Scientist: A tryptophan sits just after two aspartates on a strand at this site on phage T7's inhibitor of dGTPase. The target reads: MGRLYSGNLAAFKAATNKLFQLDLAVIYDDWYDAYTRKDCIRLRIEDRSGNLIDTSTFYHHDEDVLFNMCTDWLNHMYDQLKDWK

The starting antibody Fv is: VH: QVQLVQSGAEVKKPGASVKVSCKASGYTFTDYNMHWVRQAPGQGLEWMGYINPRSGRTKYNEKFKGKATMTSDTSASTAYMELSSLRSDDTAVYYCARRAGSGFAADYWGQGTTVTVSS VL: DIVMTQSPSTLSASVGDRVTITCKASQSIQNYVAWYQQKPGKAPKLLISDASKLASGVPSRFSGSGSGTEFTLTISSLQPDDFATYFCQQYLVTPLTFGQGTKLEIK

Backbone model:
Amino acid sequence: MGRLYSGNLAAFKAATNKLFQLDLAVIYDDWYDAYTRKDCIRLRIEDRSGNLIDTSTFYHHDEDVLFNMCTDWLNHMYDQLKDWK
Amino acid sequence: QVQLVQSGAEVKKPGASVKVSCKASGYTFTDYNMHWVRQAPGQGLEWMGYINPRSGRTKYNEKFKGKATMTSDTSASTAYMELSSLRSDDTAVYYCARRAGSGFAADYWGQGTTVTVSS
Amino acid sequence: DIVMTQSPSTLSASVGDRVTITCKASQSIQNYVAWYQQKPGKAPKLLISDASKLASGVPSRFSGSGSGTEFTLTISSLQPDDFATYFCQQYLVTPLTFGQGTKLEIK
């Protein structure tokens, strides 16, 4: 199974779509960190030209919590960036 | 000794599919992402995507969405890549390569699997 | 997508020569650059990671340098075993992208 199936997936997708409405792309990678024994997601927000706006990496052993942390950060970024013109 | 051993060469007709395997040994399979890279004859290297075998999540190069499907079997320490609706321009050597995650290079590669598509 | 441009495409050199291969990125990739060596019919082999970190078992005549957008691979004294094709790769962001390759040939 290569897809997210929690309610937190829907919230994550909604958060990425809000940033897309600002002409910003959300790019993510996920992996496992064997040292901390936690799942990891790195998020990047890029503008239309591919320039980095901001990036953050989240770690957690529970996948649903991990995506909630990502969603919280994306919503925070949307609030910061929505008034930028 | 980290080792990635890929399945043997395949000859296919246009329209068929092929499933390439990559069996890992010498490390904890679920600690690393498995990447797939293709090399057409006489050409350079092209990244196709990866699977995170711990979560089952995948990321594809947009060029290969709908063409490639990456899966894994953790009990067999094996990653798979299936190519569908083969065309002659899918003829290439396909490599698996191990990568720890963002910020790390691919440190071990499989020997490659040649897929030849001809009518 | 980040484009990696290598030069030269082909390099002819003799045993003992010092050779340098250059790779330019279309935007800053910090130090997230790897160099791979590939011989005919073989998989790529990691030589350098993080722009300058020598991979285990790679001879010290190989070195890498650069940051930002411009990177070099240097072989200080070319050996017969070094005739191969060399690729740079960025791994800062997906899609991961490779340079087009530099074929190093015996003169």
């Amino acid at each position: 199974m290569g897809r997210l199936y929690s309610g937190n997936l829907a919230a994550f997708k909604a958060a990425t779509n809000k940033l897309f409405q600002l002409d910003l792309a959300v790019i993510y990678d996920d992996w496992y960190d064997a040292y901390t024994r936690k799942d990891c997601i790195r998020l990047r927000i890029e503008d239309r030209s591919g320039n980095l706006i901001d990036t953050s990496t989240f770690y957690h052993h529970d996948e649903d919590v991990l995506f909630n942390m990502c969603t919280d950060w994306l919503n925070h970024m949307y609030d910061q960036l929505k008034d930028w013109k | 000794q980290v080792q990635l051993v890929q399945s043997g060469a395949e000859v296919k007709k246009p329209g068929a599919s092929v499933k390439v395997s990559c069996k890992a040994s010498g490390y904890t399979f679920t600690d690393y992402n498995m990447h797939w890279v293709r090399q057409a004859p006489g050409q350079g290297l092209e990244w196709m995507g990866y699977i995170n075998p711990r979560s089952g999540r995948t990321k594809y190069n947009e060029k290969f969405k709908g063409k490639a499907t990456m899966t894994s079997d953790t009990s067999a320490s094996t990653a798979y890549m299936e190519l569908s609706s083969l065309r002659s321009d899918d003829t290439a050597v396909y490599y698996c390569a191990r990568r720890a995650g963002s910020g790390f290079a691919a440190d071990y590669w499989g020997q490659g699997t040649t897929v030849t598509v001809s009518s | 997508d980040i484009v990696m441009t290598q030069s030269p495409s082909t390099l002819s050199a003799s045993v003992g020569d010092r050779v340098t291969i250059t790779c330019k990125a279309s935007q800053s990739i910090q130090n997230y650059v790897a160099w791979y060596q590939q011989k005919p019919g073989k998989a790529p082999k990691l030589l350098i990671s993080d722009a300058s970190k020598l991979a285990s078992g790679v001879p010290s005549r190989f070195s890498g340098s650069g940051s930002g957008t411009e990177f070099t691979l240097t072989i200080s004294s070319l050996q017969p075993d070094d005739f191969a094709t060399y690729f740079c790769q960025q791994y800062l962001v997906t899609p991961l992208t490779f340079g087009q390759g530099t074929k190093l040939e015996i003169k």

Colleague: Every structure and binding outcome here comes from computer models of the complex, with nothing measured. H: and L: mark the antibody's heavy and light chains, each numbered sequentially; target residues have no prefix. The parent is the best design so far.

Scientist: Briefly, L:Thr94→Ser and binding?

Colleague: It improves predicted binding, so this mutant becomes the parent. In CDR-L3, threonine grazes Ile27 and Asp29, while serine grazes only Asp29. Dropping a methyl while keeping the hydroxyl may ease the fit, though such faint contacts explain little.

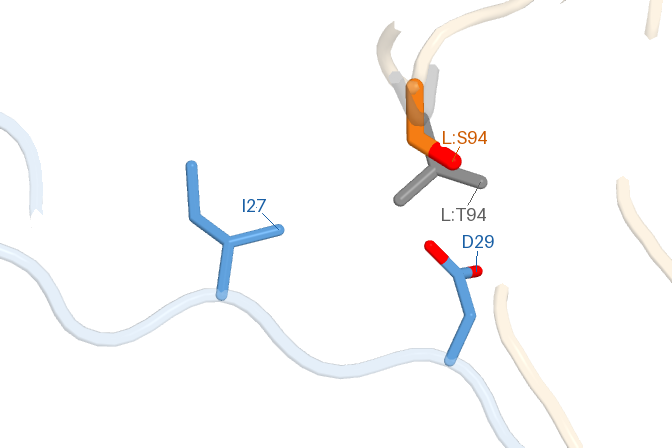
L:Thr94→Ser near Ile27 and Asp29, with the old side chain gray, the new one orange and target residues blue. In every panel, a dashed line is a polar contact in that particular model; the discussion ignores those that don't recur across predictions.

Scientist: Does H:Ser55→Arg cost us anything in binding?

Colleague: No, it gains modelled binding and is carried forward. This CDR-H2 serine hydrogen-bonds to Asp30. Arginine instead forms salt bridges with Asp39 and Glu63 and bonds to the Gly2 backbone, while H:Tyr50 switches a hydrogen bond from Asp29 to Asp30. A long, positive side chain probably suits this acidic patch.

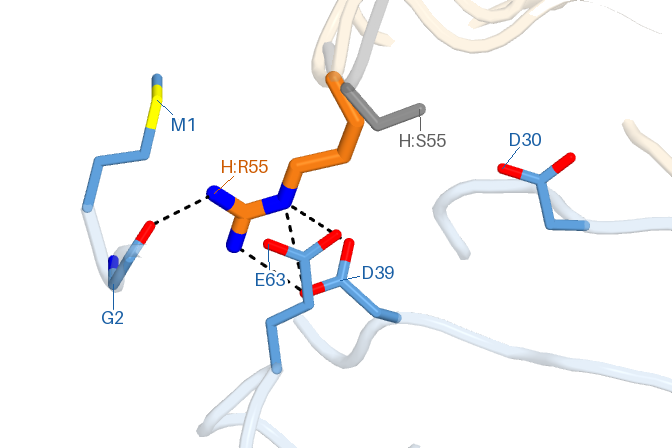
H:Ser55→Arg with Gly2, Asp30, Asp39 and Glu63.

Scientist: What is the expected affinity change for H:Ser102→Arg?

Colleague: A large predicted decrease, so the parent stays. Serine, in CDR-H3, rests against Trp31 and hydrogen-bonds to Arg42. The mutant cannot be placed reliably, so crowding or repulsion beside Arg42 is only a guess.

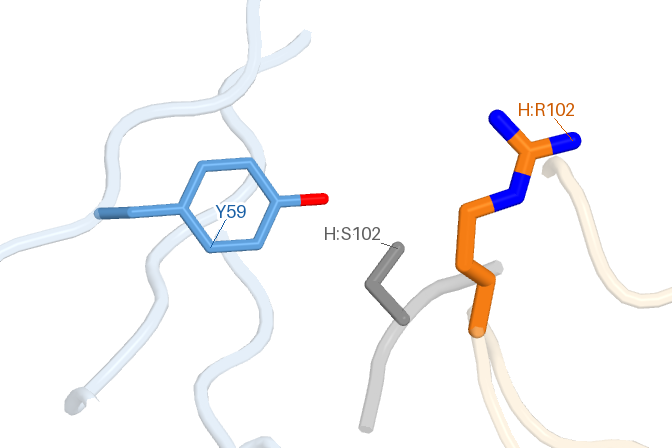
H:Ser102→Arg with Tyr59, the old binder overlaid on the new pose.

Scientist: Would H:Gly103→His outcompete the parent?

Colleague: No, it is predicted to lose. This CDR-H3 glycine has no lasting target contact. Histidine lies against Arg42 and hydrogen-bonds to it, and H:Arg57 gains contact with Leu4. Those additions don't explain the loss; perhaps the loop needs glycine's backbone freedom.

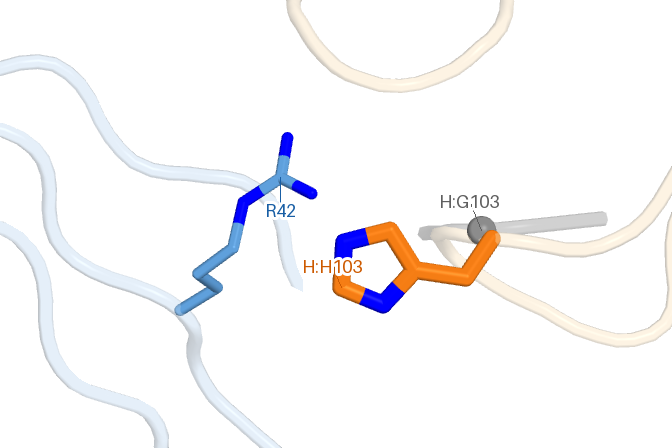
H:Gly103→His beside Arg42.

Scientist: In short, what does H:Tyr32→His/L:Gln30→Leu do to binding?

Colleague: It impairs predicted binding severely. Neither original residue, in CDR-H1 and CDR-L1 respectively, consistently touches the target, and the mutant has no trustworthy pose. They may support loop shape, but the contacts offer no explanation, and neither edit can be singled out.

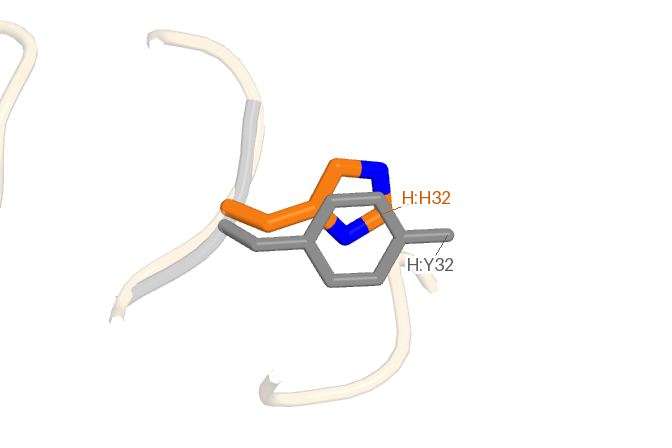
H:Tyr32→His, with no target residue close enough to draw.

Scientist: Is there a binding cost to L:Tyr91→His/L:Val93→Ser?

Colleague: No, there is a slight computed gain, and both CDR-L3 edits join the parent. Neither L:Tyr91 nor its replacement holds a target contact. L:Val93 leans on Arg44, whereas serine only brushes Arg44 and Asp29.

Elsewhere, L:Gln27 gains a hydrogen bond to the Gly50 backbone, the L:Ser94 backbone gains one to Asp29, and H:Ser102 settles against Arg42. These may just outweigh a lost bond from the L:Leu92 backbone to Arg42, though the credit belongs to the pair.

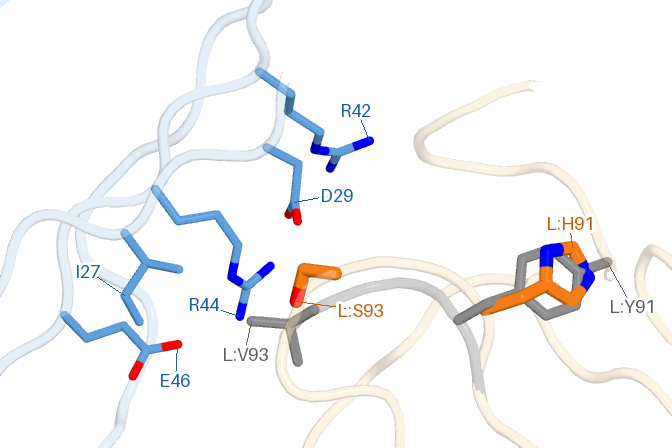
L:Tyr91→His/L:Val93→Ser with Ile27, Asp29, Arg42, Arg44 and Glu46.

Scientist: How is affinity expected to change with H:Ser102→Arg/L:Asn31→Lys?

Colleague: It is expected to fall. Arginine gives up serine's packing against Trp31 and Arg42 and merely skims Asp33, Tyr35 and Thr36. The CDR-L1 position has no stable contact before or after. The pose shifts, and H:Tyr50 and H:Arg57 each lose a contact with Asp30, which new contacts at Asp29 and Tyr32 apparently don't repay.

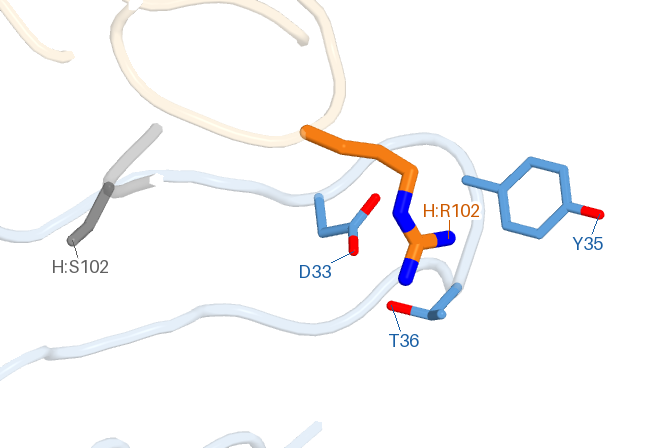
H:Ser102→Arg with Asp33, Tyr35 and Thr36, the old binder overlaid on the new pose.

Scientist: Would H:Asn52→Tyr/L:Leu92→Lys beat the parent to the target?

Colleague: No, the models suggest it would lose. In CDR-H2, tyrosine trades asparagine's hydrogen bond to Asp30 for bonds to Asp39 and the Trp31 backbone, plus packing against Trp31 and Tyr32. In CDR-L3, lysine bonds to Arg42 through its backbone, where leucine makes only glancing contacts. But H:Arg57 loses its Asp30 packing and nears the like-charged Arg3, and L:Gln27 loses a bond to Arg44. The pair may disturb more than it adds.

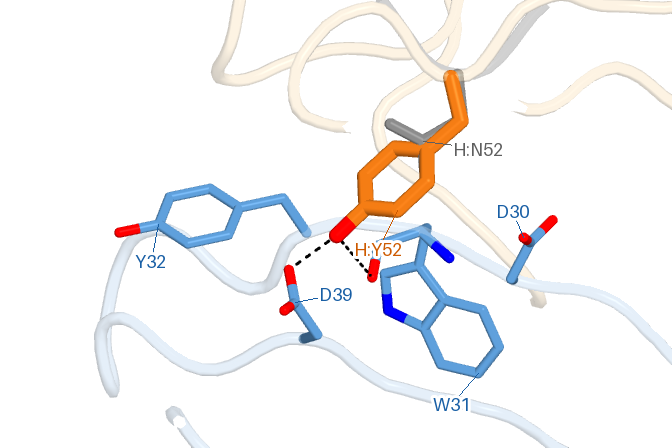
H:Asn52→Tyr with Asp30, Trp31, Tyr32 and Asp39.

Scientist: Briefly, H:Ser102→Arg alone, on the current parent?

Colleague: It impairs modelled binding. Serine's packing against Trp31 and Arg42 dwindles to a light touch, and H:Tyr50 loses a bond to Asp30, although H:Asp31 gains a salt bridge with Arg37. Arginine fares poorly here in all three mutants, suggesting that this spot suits something small and uncharged.

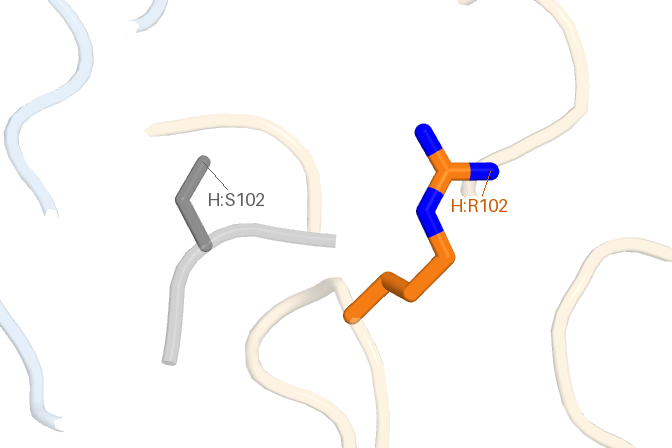
H:Ser102→Arg, the old binder overlaid on the new pose, with no target residue near enough to draw.

Scientist: Does H:Arg99→Leu cost us any binding?

Colleague: Yes, predicted binding drops. Neither side chain at this CDR-H3 position steadily contacts the target, yet H:Ser102 loses its packing against Trp31 and Arg42, as does H:Arg57 against Asp30. The arginine may help position the residues that do make contact.

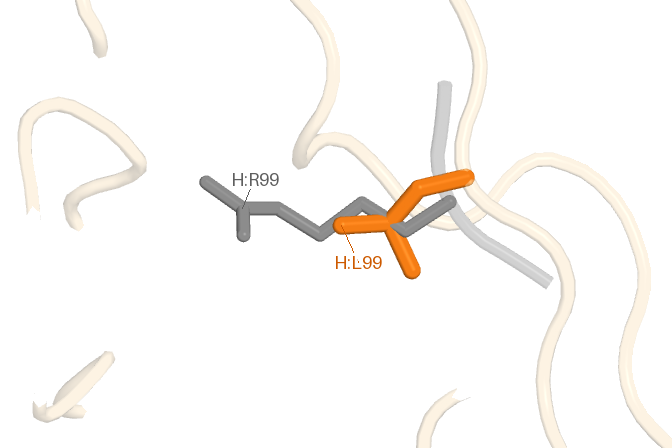
H:Arg99→Leu, with no target residue within drawing range.

Scientist: What affinity change should we expect from H:Asp31→Met/H:Arg57→Val?

Colleague: A large computed decrease. In CDR-H1, methionine lies against Tyr32, where aspartate meets Ala34. In CDR-H2, valine touches Tyr28 and Asp30 but lacks arginine's salt bridges to Asp30 and Glu63 and its contact with Phe67. H:Arg55 also loses its bridge to Asp39, and H:Lys59 its bond to the Tyr28 backbone. Lost charge pairing is a likely cause, though the edits aren't tested separately.

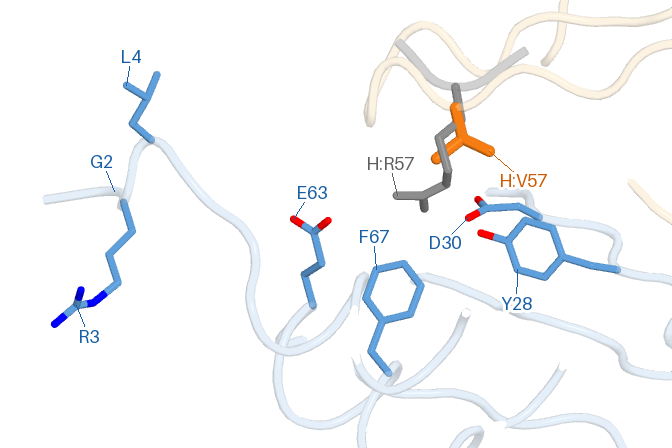
H:Arg57→Val with target residues including Tyr28, Asp30, Glu63 and Phe67.

Scientist: Would the H:Asn52→His/L:Leu92→Ala mutant outcompete the parent?

Colleague: No, it is predicted to lose by a wide margin. Histidine presses against Asp30 and Trp31 without asparagine's hydrogen bond, while alanine replaces leucine's faint contacts with a backbone bond to Arg42. The pose moves, H:Tyr50 loses a bond to Asp30, and H:Arg57 loses packing against Asp30 and Phe67. A ring may fit poorly in place of H:Asn52, but both mutants suggesting this also alter L:Leu92.

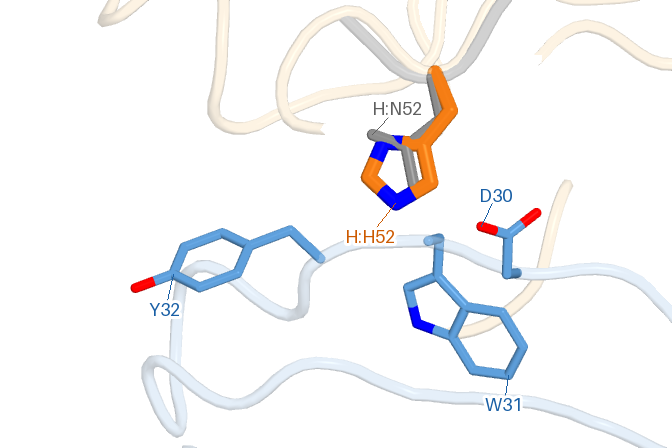
H:Asn52→His with Asp30, Trp31 and Tyr32.

Scientist: H:Tyr50→Lys and binding?

Colleague: It weakens predicted binding. This CDR-H2 tyrosine hydrogen-bonds to the side chain and backbone of Asp30. Lysine keeps the backbone bond and forms salt bridges with Asp29 and Asp30. However, H:Lys59 loses its bond to Tyr28, L:Gln27 its bond to Arg44, and L:Ser94 its backbone bond to Asp29. Matching charges apparently doesn't make up for unsettling that network.

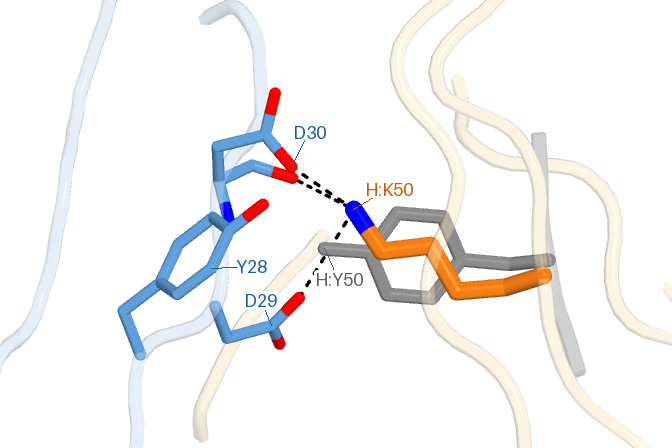
H:Tyr50→Lys with Tyr28, Asp29 and Asp30.

Scientist: Do we give up any binding with H:Gly56→Leu/L:Ser94→Gly?

Colleague: No, modelled binding roughly holds, and without a gain the parent stays. In CDR-H2, leucine adds packing and a backbone hydrogen bond with Met1, where glycine has no lasting contact. In CDR-L3, glycine keeps serine's backbone bond to Asp29 but lacks the side-chain one. The effects may cancel, or both may be small.

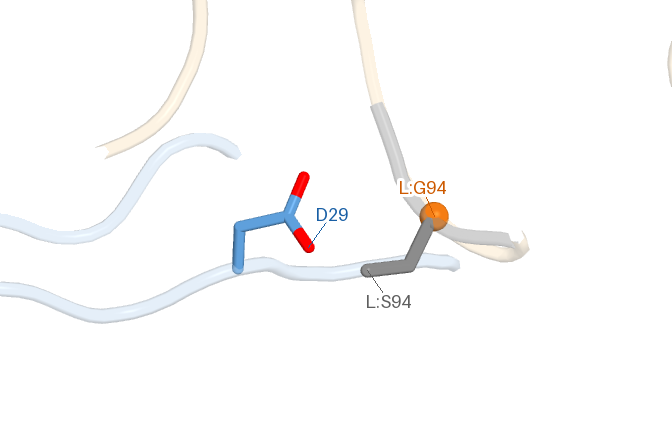
L:Ser94→Gly beside Asp29.

Scientist: What is the expected affinity change for H:Arg54→Phe/H:Gly101→Val?

Colleague: A steep predicted decrease. H:Arg54, in CDR-H2, lies against Tyr32 and pairs with Asp39, while H:Gly101, in CDR-H3, just reaches Trp31. The mutant's placement is too uncertain to give contacts. Phenylalanine cannot form that salt bridge, and valine may strain the loop, so either could contribute.

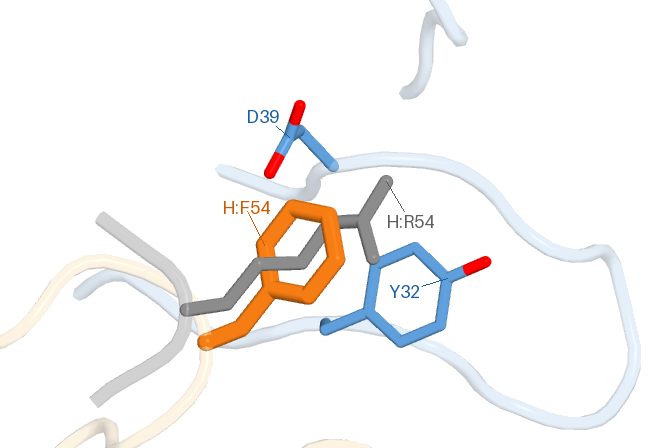
H:Arg54→Phe with Tyr32 and Asp39.

Scientist: Which design comes out best overall?

Colleague: The one carrying H:Ser55→Arg/L:Tyr91→His/L:Val93→Ser/L:Thr94→Ser. It is predicted to bind far better than the start, with moderate confidence in its interface. It reads: VH: QVQLVQSGAEVKKPGASVKVSCKASGYTFTDYNMHWVRQAPGQGLEWMGYINPRRGRTKYNEKFKGKATMTSDTSASTAYMELSSLRSDDTAVYYCARRAGSGFAADYWGQGTTVTVSS VL: DIVMTQSPSTLSASVGDRVTITCKASQSIQNYVAWYQQKPGKAPKLLISDASKLASGVPSRFSGSGSGTEFTLTISSLQPDDFATYFCQQHLSSPLTFGQGTKLEIK

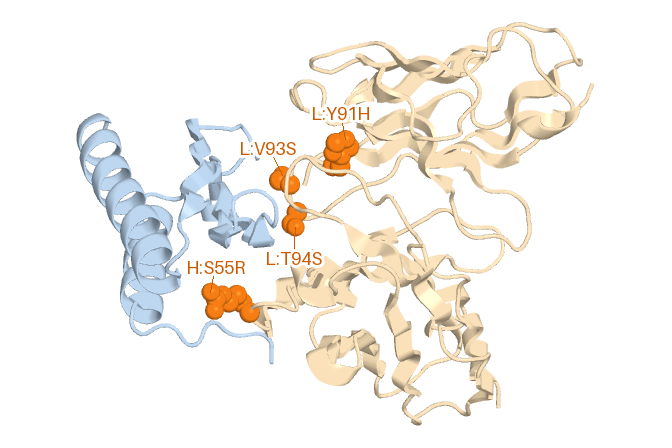
The final complex, with the target pale blue, the binder pale orange and side chains that differ from the start as orange spheres.

Scientist: So what does this target want from a binder?

Colleague: The predictions favor long, positive side chains at H:Arg54, H:Arg55 and H:Arg57, facing Asp30, Asp39 and Glu63. They favor neutral hydrogen-bond donors around Asp30, namely H:Asn33, H:Tyr50 and H:Asn52, with H:Lys59 reaching the Tyr28 backbone. Small polar residues suit H:Ser102, against Trp31 and Arg42, and L:Ser94, beside Asp29, while L:Gln27 supplies hydrogen bonds to Arg44 and Gly50.

They disfavor adding positive charge indiscriminately, as in place of H:Ser102 or H:Tyr50. On the less certain evidence of paired edits, they also disfavor hydrophobic replacements for H:Arg54 or H:Arg57, and rings in place of H:Asn52. And they favor keeping H:Arg99 and H:Gly103, which may shape CDR-H3 without holding the target themselves.